# Fitting a minibinder to a beta/gamma crystallin domain

The target is a Streptomyces killer toxin-like beta/gamma crystallin domain-containing protein from Actinomycetes, or possibly one domain of it. The site spans several beta strands and neighboring loops, mixing small, aromatic and acidic side chains.

Target sequence: MATMFTLAAITAATLVTTASPAAATASGCTAARDIGLVCGEVIGSGLHISTATVTRTRPGWPVSGNVCDYQGLITVYNSSGSQIYQQRSPKHSGCTFYIGWFDFNVNRYFPNNSKISLSFYEYGVHQGTVSFKITT

Starting minibinder, 67 residues: MEEEEKLMNSIERLYERLRKRVGSSEVITQKFAYLAWEMFRGERRGEDFYEAARRAIAEIEAELEAQ

Folding the sequences together gives this model.
């Protein structure tokens, strides 16, 4: 059932993509530098990106961890690899339990075959990057 | 029996299966990080919290059986 309703729009090292033109959402995760994951989700339609979320999770069984002093970064490159857009989140001071995140309000069109990269930092240290391709 | 207790029991069973099959605490932690991500993402979409958790657990278990 869910297989016909597939993720579109992208390629990342850990991402499995399948196309879905109706509500173009792409998501994927990669291992964080430390324990846990960095994950991203991009919501858009065609070449228009509405929002992008980057997260960092540190859950464990039976012990969970905190995500502290964190910042997100979104960067978009065109098909030639040139940077055409970037936004940094405010730095989140202090800790959140289990999950840190930031929602980027993008609300713009990008050229076909552009790449969106979502990066997460803790204490100024890069934890991971997930990427998605923007296509029609 | 409440939904919370059922979820915790399911998580405990998942942990024991992972420990037997994988044996690496790092890999087990990555699967639980994925579970947390799916629960977070589901709730933000307005999905029922326990349904999102059950779906993510089932996905992880299916992945294990495919190996």

Every structure and binding effect here is computed, so treat them as informed guesses rather than measurements. Each variant builds on the current lead, meaning the best design so far. The starting design has no reliable modelled placement on the target, so what its residues touch is unknown.

## The binder's first and second helices

The first variant is p.Tyr15Arg + p.Arg45Met, with one replacement in each helix. It would seem that the pair leaves predicted affinity lower. No dependable binding arrangement emerges, and the effects of losing the ring and relocating the positive charge cannot be separated.

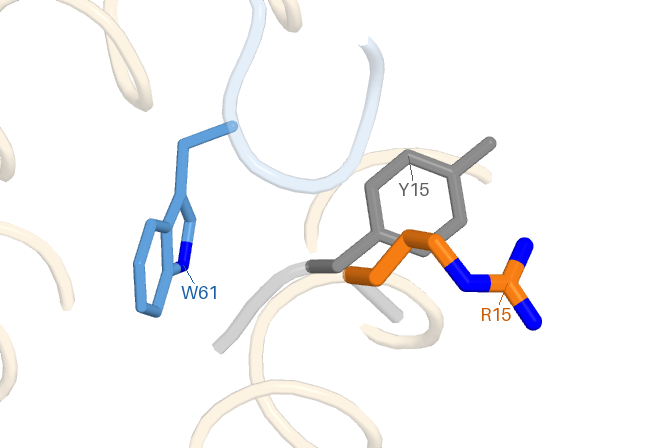
Binder p.Tyr15Arg near target Trp61, with the old side chain gray, the new one orange and the target blue. In every panel, a dashed line is a polar contact in that particular model; the discussion ignores those that don't recur across predictions.

On its own, p.Arg45Gln trades a positive charge in helix 2 for a neutral amide. This likely disfavors complex formation in the model. The placement stays uncertain, but two setbacks involving binder Arg45 suggest that its charge or reach is useful.

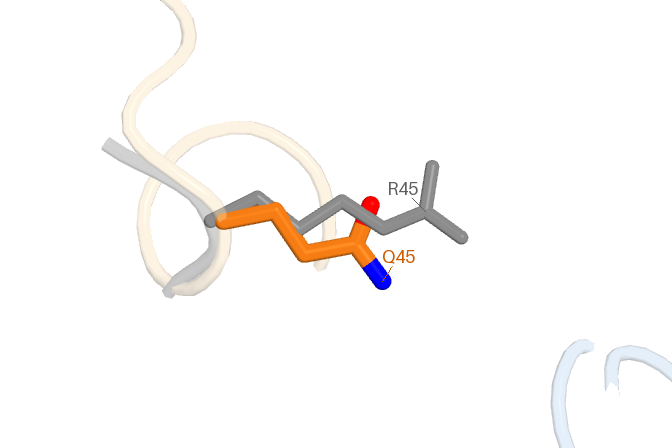
Binder p.Arg45Gln, with the old binder superimposed on the new pose.

The pair p.Tyr15Ile + p.Phe32Asp removes an aromatic ring from each helix. Predicted binding afterward is weaker, with no trustworthy contacts to show which replacement matters.

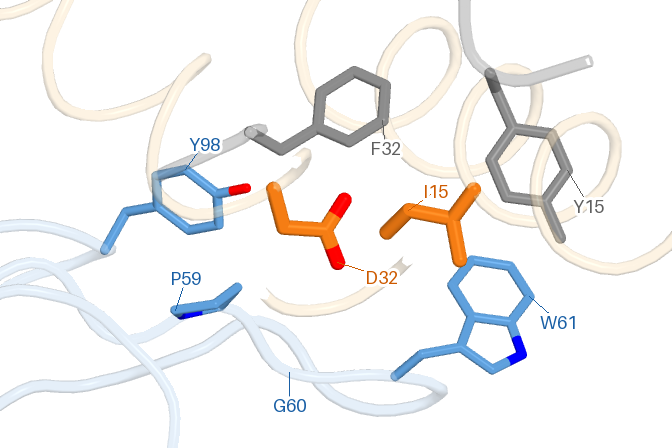
Binder p.Tyr15Ile + p.Phe32Asp near target Pro59, Gly60, Trp61 and Tyr98.

In helix 2, p.Ala33Ser + p.Arg44Leu adds a hydroxyl at one position and swaps a charge for a hydrocarbon at the other. Modelled affinity appears to fall. The complex is too poorly defined to say why.

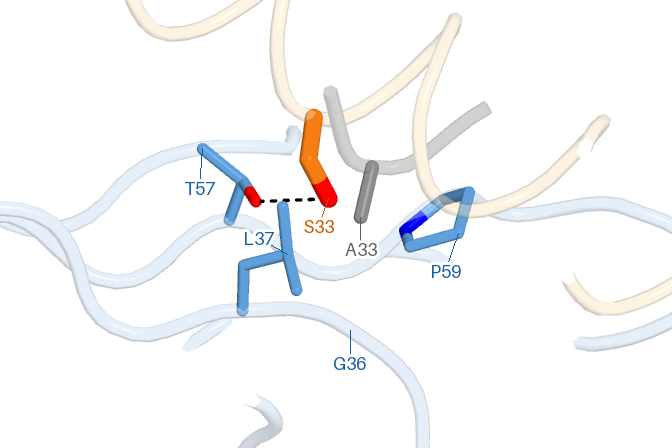
Binder p.Ala33Ser among target Gly36, Leu37, Thr57 and Pro59.

With p.Arg44Asn, the same arginine alone becomes short and neutral while staying polar. The prediction is that this disfavors complex formation. Contacts remain unresolved, though polarity by itself seems a poor substitute for a long, positive side chain.

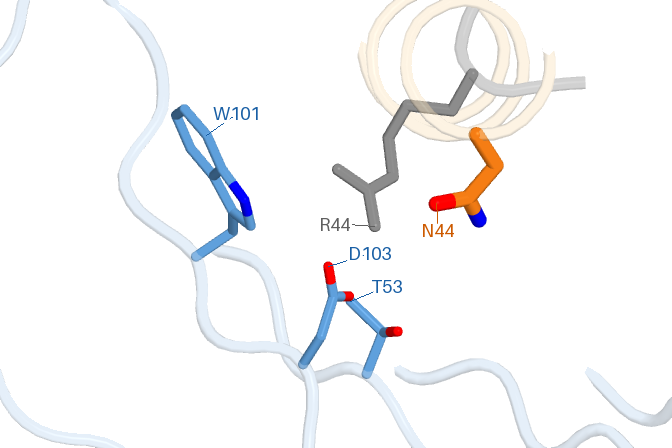
Binder p.Arg44Asn near target Thr53, Trp101 and Asp103.

The variant p.Gln30Asn + p.Arg44Lys shortens an amide and exchanges one basic residue for another. Expected binding is about the same, so neither replacement is kept. This variant does have a credible placement: binder Asn30 hydrogen-bonds to the backbone of target Gly36, while binder Lys44 hydrogen-bonds to target Thr53 and forms a salt bridge with Asp103. That acidic partner may explain a preference for positive charge at position 44.

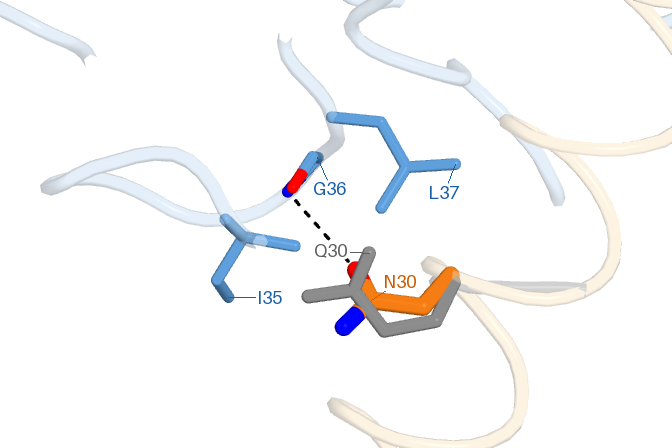
Binder p.Gln30Asn beside target Ile35, Gly36 and Leu37, with the old binder overlaid on the new pose.

Next, p.Ala33Leu enlarges a methyl group into a branched side chain. It would seem to lower computed affinity. Crowding is a plausible cause, although no reliable geometry confirms it.

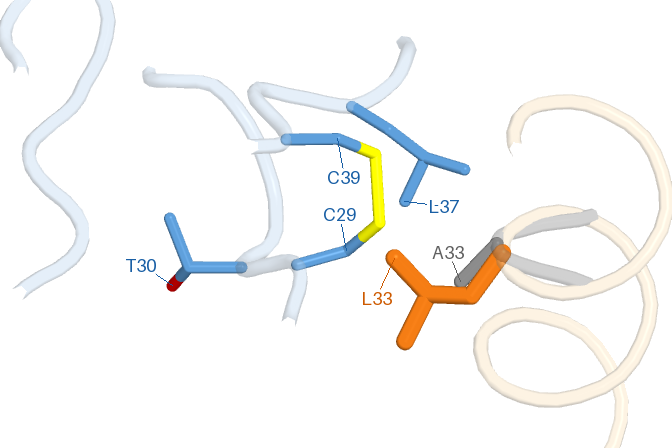
Binder p.Ala33Leu near target Cys29, Thr30, Leu37 and Cys39, with the old binder overlaid on the new pose.

The replacement p.Arg41Thr puts a short, beta-branched residue into helix 2. It likely disfavors the modelled complex. With the placement unsettled, lost charge and threonine's poorer fit to a helix are both possible reasons.

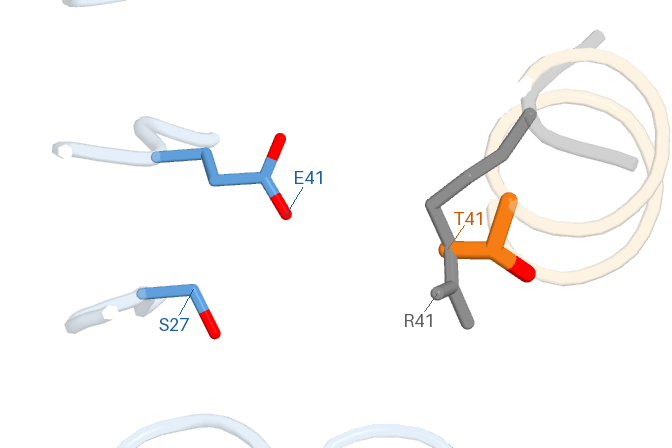
Binder p.Arg41Thr near target Ser27 and Glu41.

With p.Gln30Ile, an amide gives way to a hydrocarbon. Predicted binding is essentially unchanged, and the extra hydrophobic surface finds no definite partner.

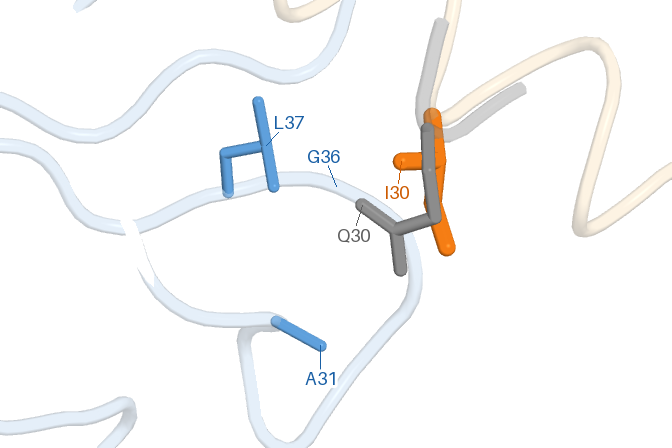
Binder p.Gln30Ile near target Ala31, Gly36 and Leu37.

The pair p.Gln30Ser + p.Ala36Phe shrinks one side chain and adds a ring farther along the helix. Computed affinity seems to stay about where it was. The binder still lacks a clear placement, and the replacements could either be neutral or offset each other.

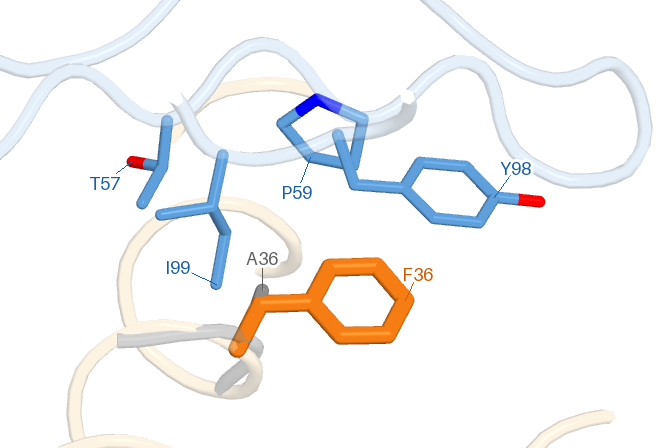
Binder p.Ala36Phe near target Thr57, Pro59, Tyr98 and Ile99.

Back in helix 1, p.Tyr15Glu exchanges a ring for an acid. This likely leaves predicted complex formation much as before. Contacts are again uncertain, but the tyrosine appears dispensable in the starting design, which remains the current lead.

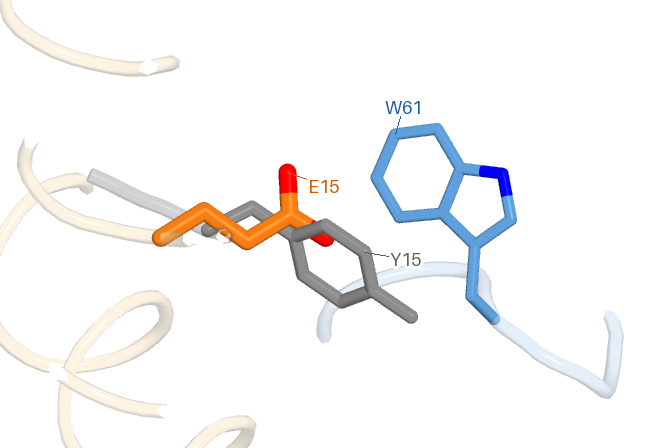
Binder p.Tyr15Glu beside target Trp61.

## Helix 2 along the target's strands and loops

The variant p.Phe32Gln replaces a bulky ring of unknown contacts with a flexible, neutral amide. Predicted binding is stronger, and this becomes the current lead. The binder now has a defined placement, with its Gln32 resting against target Pro59. Glutamine may suit this spot because its methylene groups can meet the proline ring while its tip stays hydrated.

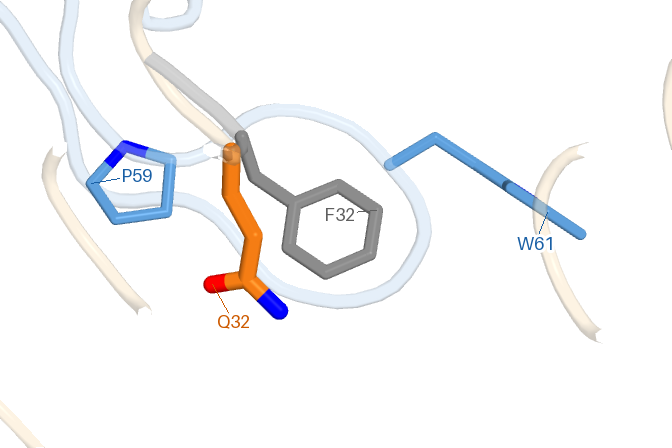
Binder p.Phe32Gln beside target Pro59 and Trp61.

In that lead, binder Thr29 touches target Ile35 and Pro59, and binder Arg44 forms a salt bridge with target Asp103. It would seem that changing both, with p.Thr29Val + p.Arg44Ile, leaves predicted affinity far lower. The defined placement disappears. Losing the salt bridge is a reasonable suspect, but the valine may contribute too.

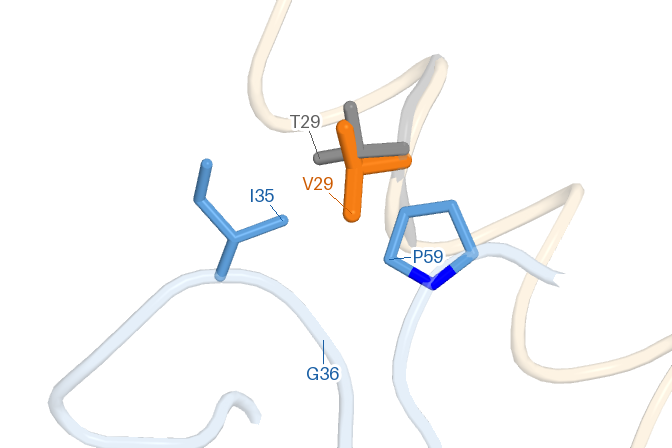
Binder p.Thr29Val near target Ile35, Gly36 and Pro59, with the variant overlaid on the earlier pose.

The single replacement p.Arg44Asp reverses the charge facing target Asp103. It likely disfavors complex formation, by a large computed margin. No reliable contacts survive, presumably because an attractive pairing gives way to repulsion between acids.

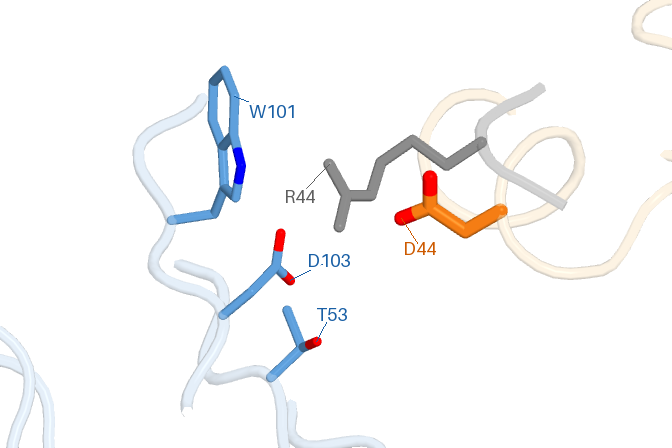
Binder p.Arg44Asp near target Thr53, Trp101 and Asp103, with the variant overlaid on the earlier pose.

With p.Gln32Pro, the residue lying against target Pro59 changes again. Expected binding is much weaker, and the placement becomes uncertain. Proline lacks the backbone amide hydrogen used in helical hydrogen bonding, so it probably distorts helix 2. The current lead keeps Gln32.

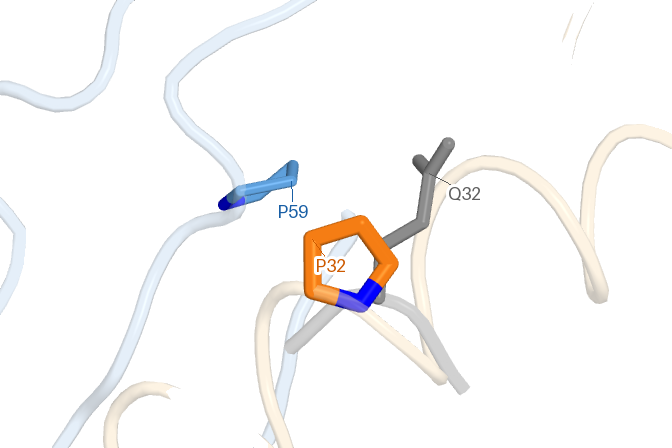
Binder p.Gln32Pro beside target Pro59.

## Helix 1 and the target's aromatic loops

The variant p.Leu7Phe enlarges a binder residue that has no consistent contact with the target. It appears to leave modelled affinity far higher, and it becomes the current lead. Binder Phe7 lies against target Pro62 and Val63, and binder Met8 and Ile11 also reach Pro62. Binder Tyr15 moves its hydrogen bond from the backbone of target Trp61 to that of Pro62.

Meanwhile, binder Gln30 and Trp37 lose their packing against target Leu37 and Ser27, respectively. Broader nonpolar contact with the loop plausibly outweighs those losses.

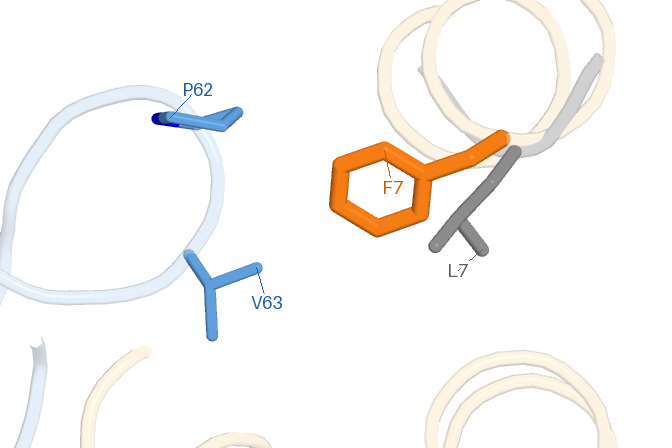
Binder p.Leu7Phe near target Pro62 and Val63, with the old binder overlaid on the new pose.

The pair p.Met8Lys + p.Ile11Leu alters two residues that both touch target Trp61 and Pro62. It is predicted to disfavor complex formation sharply and is dropped. The binder no longer settles convincingly. The new charge, the altered branching or their combination may disturb the fit against the loop.

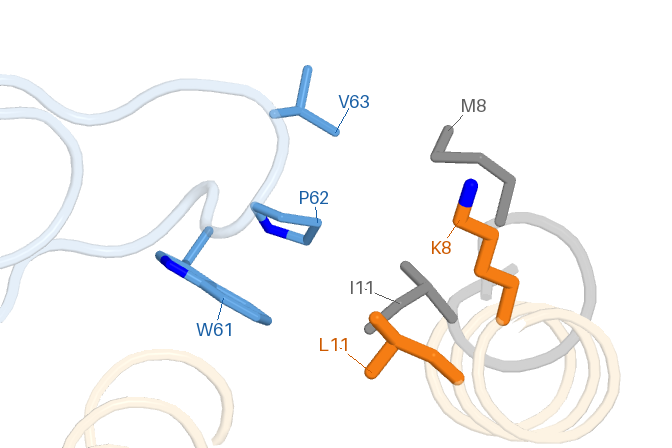
Binder p.Met8Lys + p.Ile11Leu near target Trp61, Pro62 and Val63.

In p.Met8Lys + p.Glu12Lys, the same methionine changes along with a glutamate that touches target Trp61. Predicted binding is stronger, and both replacements are carried forward. The binder shifts so that both lysines meet target Trp61, while binder Lys8 and Glu4 reach target Phe97. Binder Phe7 leaves target Pro62 and Val63 for Tyr98 and Ile99, and binder Ile11 also loses Pro62.

Lysine's long chain and positive tip can both suit aromatic faces, which may explain the gain, though neither replacement is tested alone. Since Lys8 is tolerated here, the previous setback may reflect Leu11 or a need for Lys12 alongside Lys8.

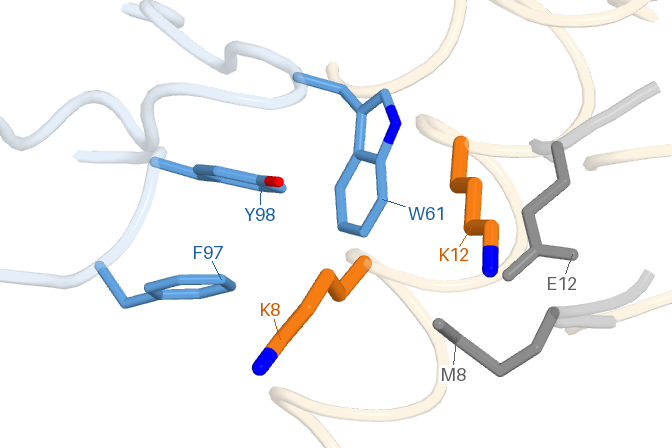
Binder p.Met8Lys + p.Glu12Lys near target Trp61, Phe97 and Tyr98, with the old binder overlaid on the new pose.

## The interface as a whole

The best design overall carries p.Leu7Phe + p.Met8Lys + p.Glu12Lys + p.Phe32Gln. Its predicted binding is far better than that of the starting design, and its interface is modelled with confidence.

Final sequence: MEEEEKFKNSIKRLYERLRKRVGSSEVITQKQAYLAWEMFRGERRGEDFYEAARRAIAEIEAELEAQ

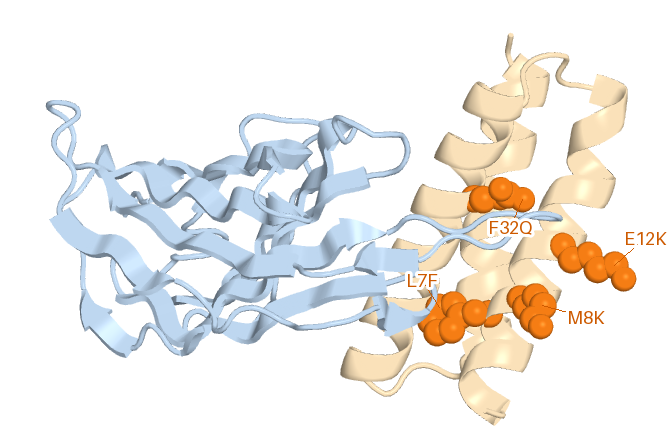
The final complex, with the target pale blue, the binder pale orange and side chains that differ from the start as orange spheres.

The predictions favor a helix 1 that covers the target's aromatic loops. Hydrophobic binder Phe7 and Ile11 meet target Tyr98, the lysines at 8 and 12 join Tyr15 against target Trp61, and Glu4 and Lys8 contact target Phe97.

In helix 2, they favor neutral glutamine at 32 beside target Pro59 and small alanine at 33, where the helix comes close enough for its backbone to hydrogen-bond to target Thr57. Binder Trp37 lies against target Cys29, Cys39 and Thr55, and binder Phe40 against target Thr55, Ile99 and Trp101, although neither ring is tested by replacement. Position 30 looks tolerant, at least in the starting design.

Farther along, the predictions favor long, positive side chains: binder Arg41 and Arg45 pair with target Glu41, and binder Arg44 with target Asp103. They argue against neutralizing those positions, putting an acid at 44, adding bulk at 33 or interrupting the helix with proline at 32.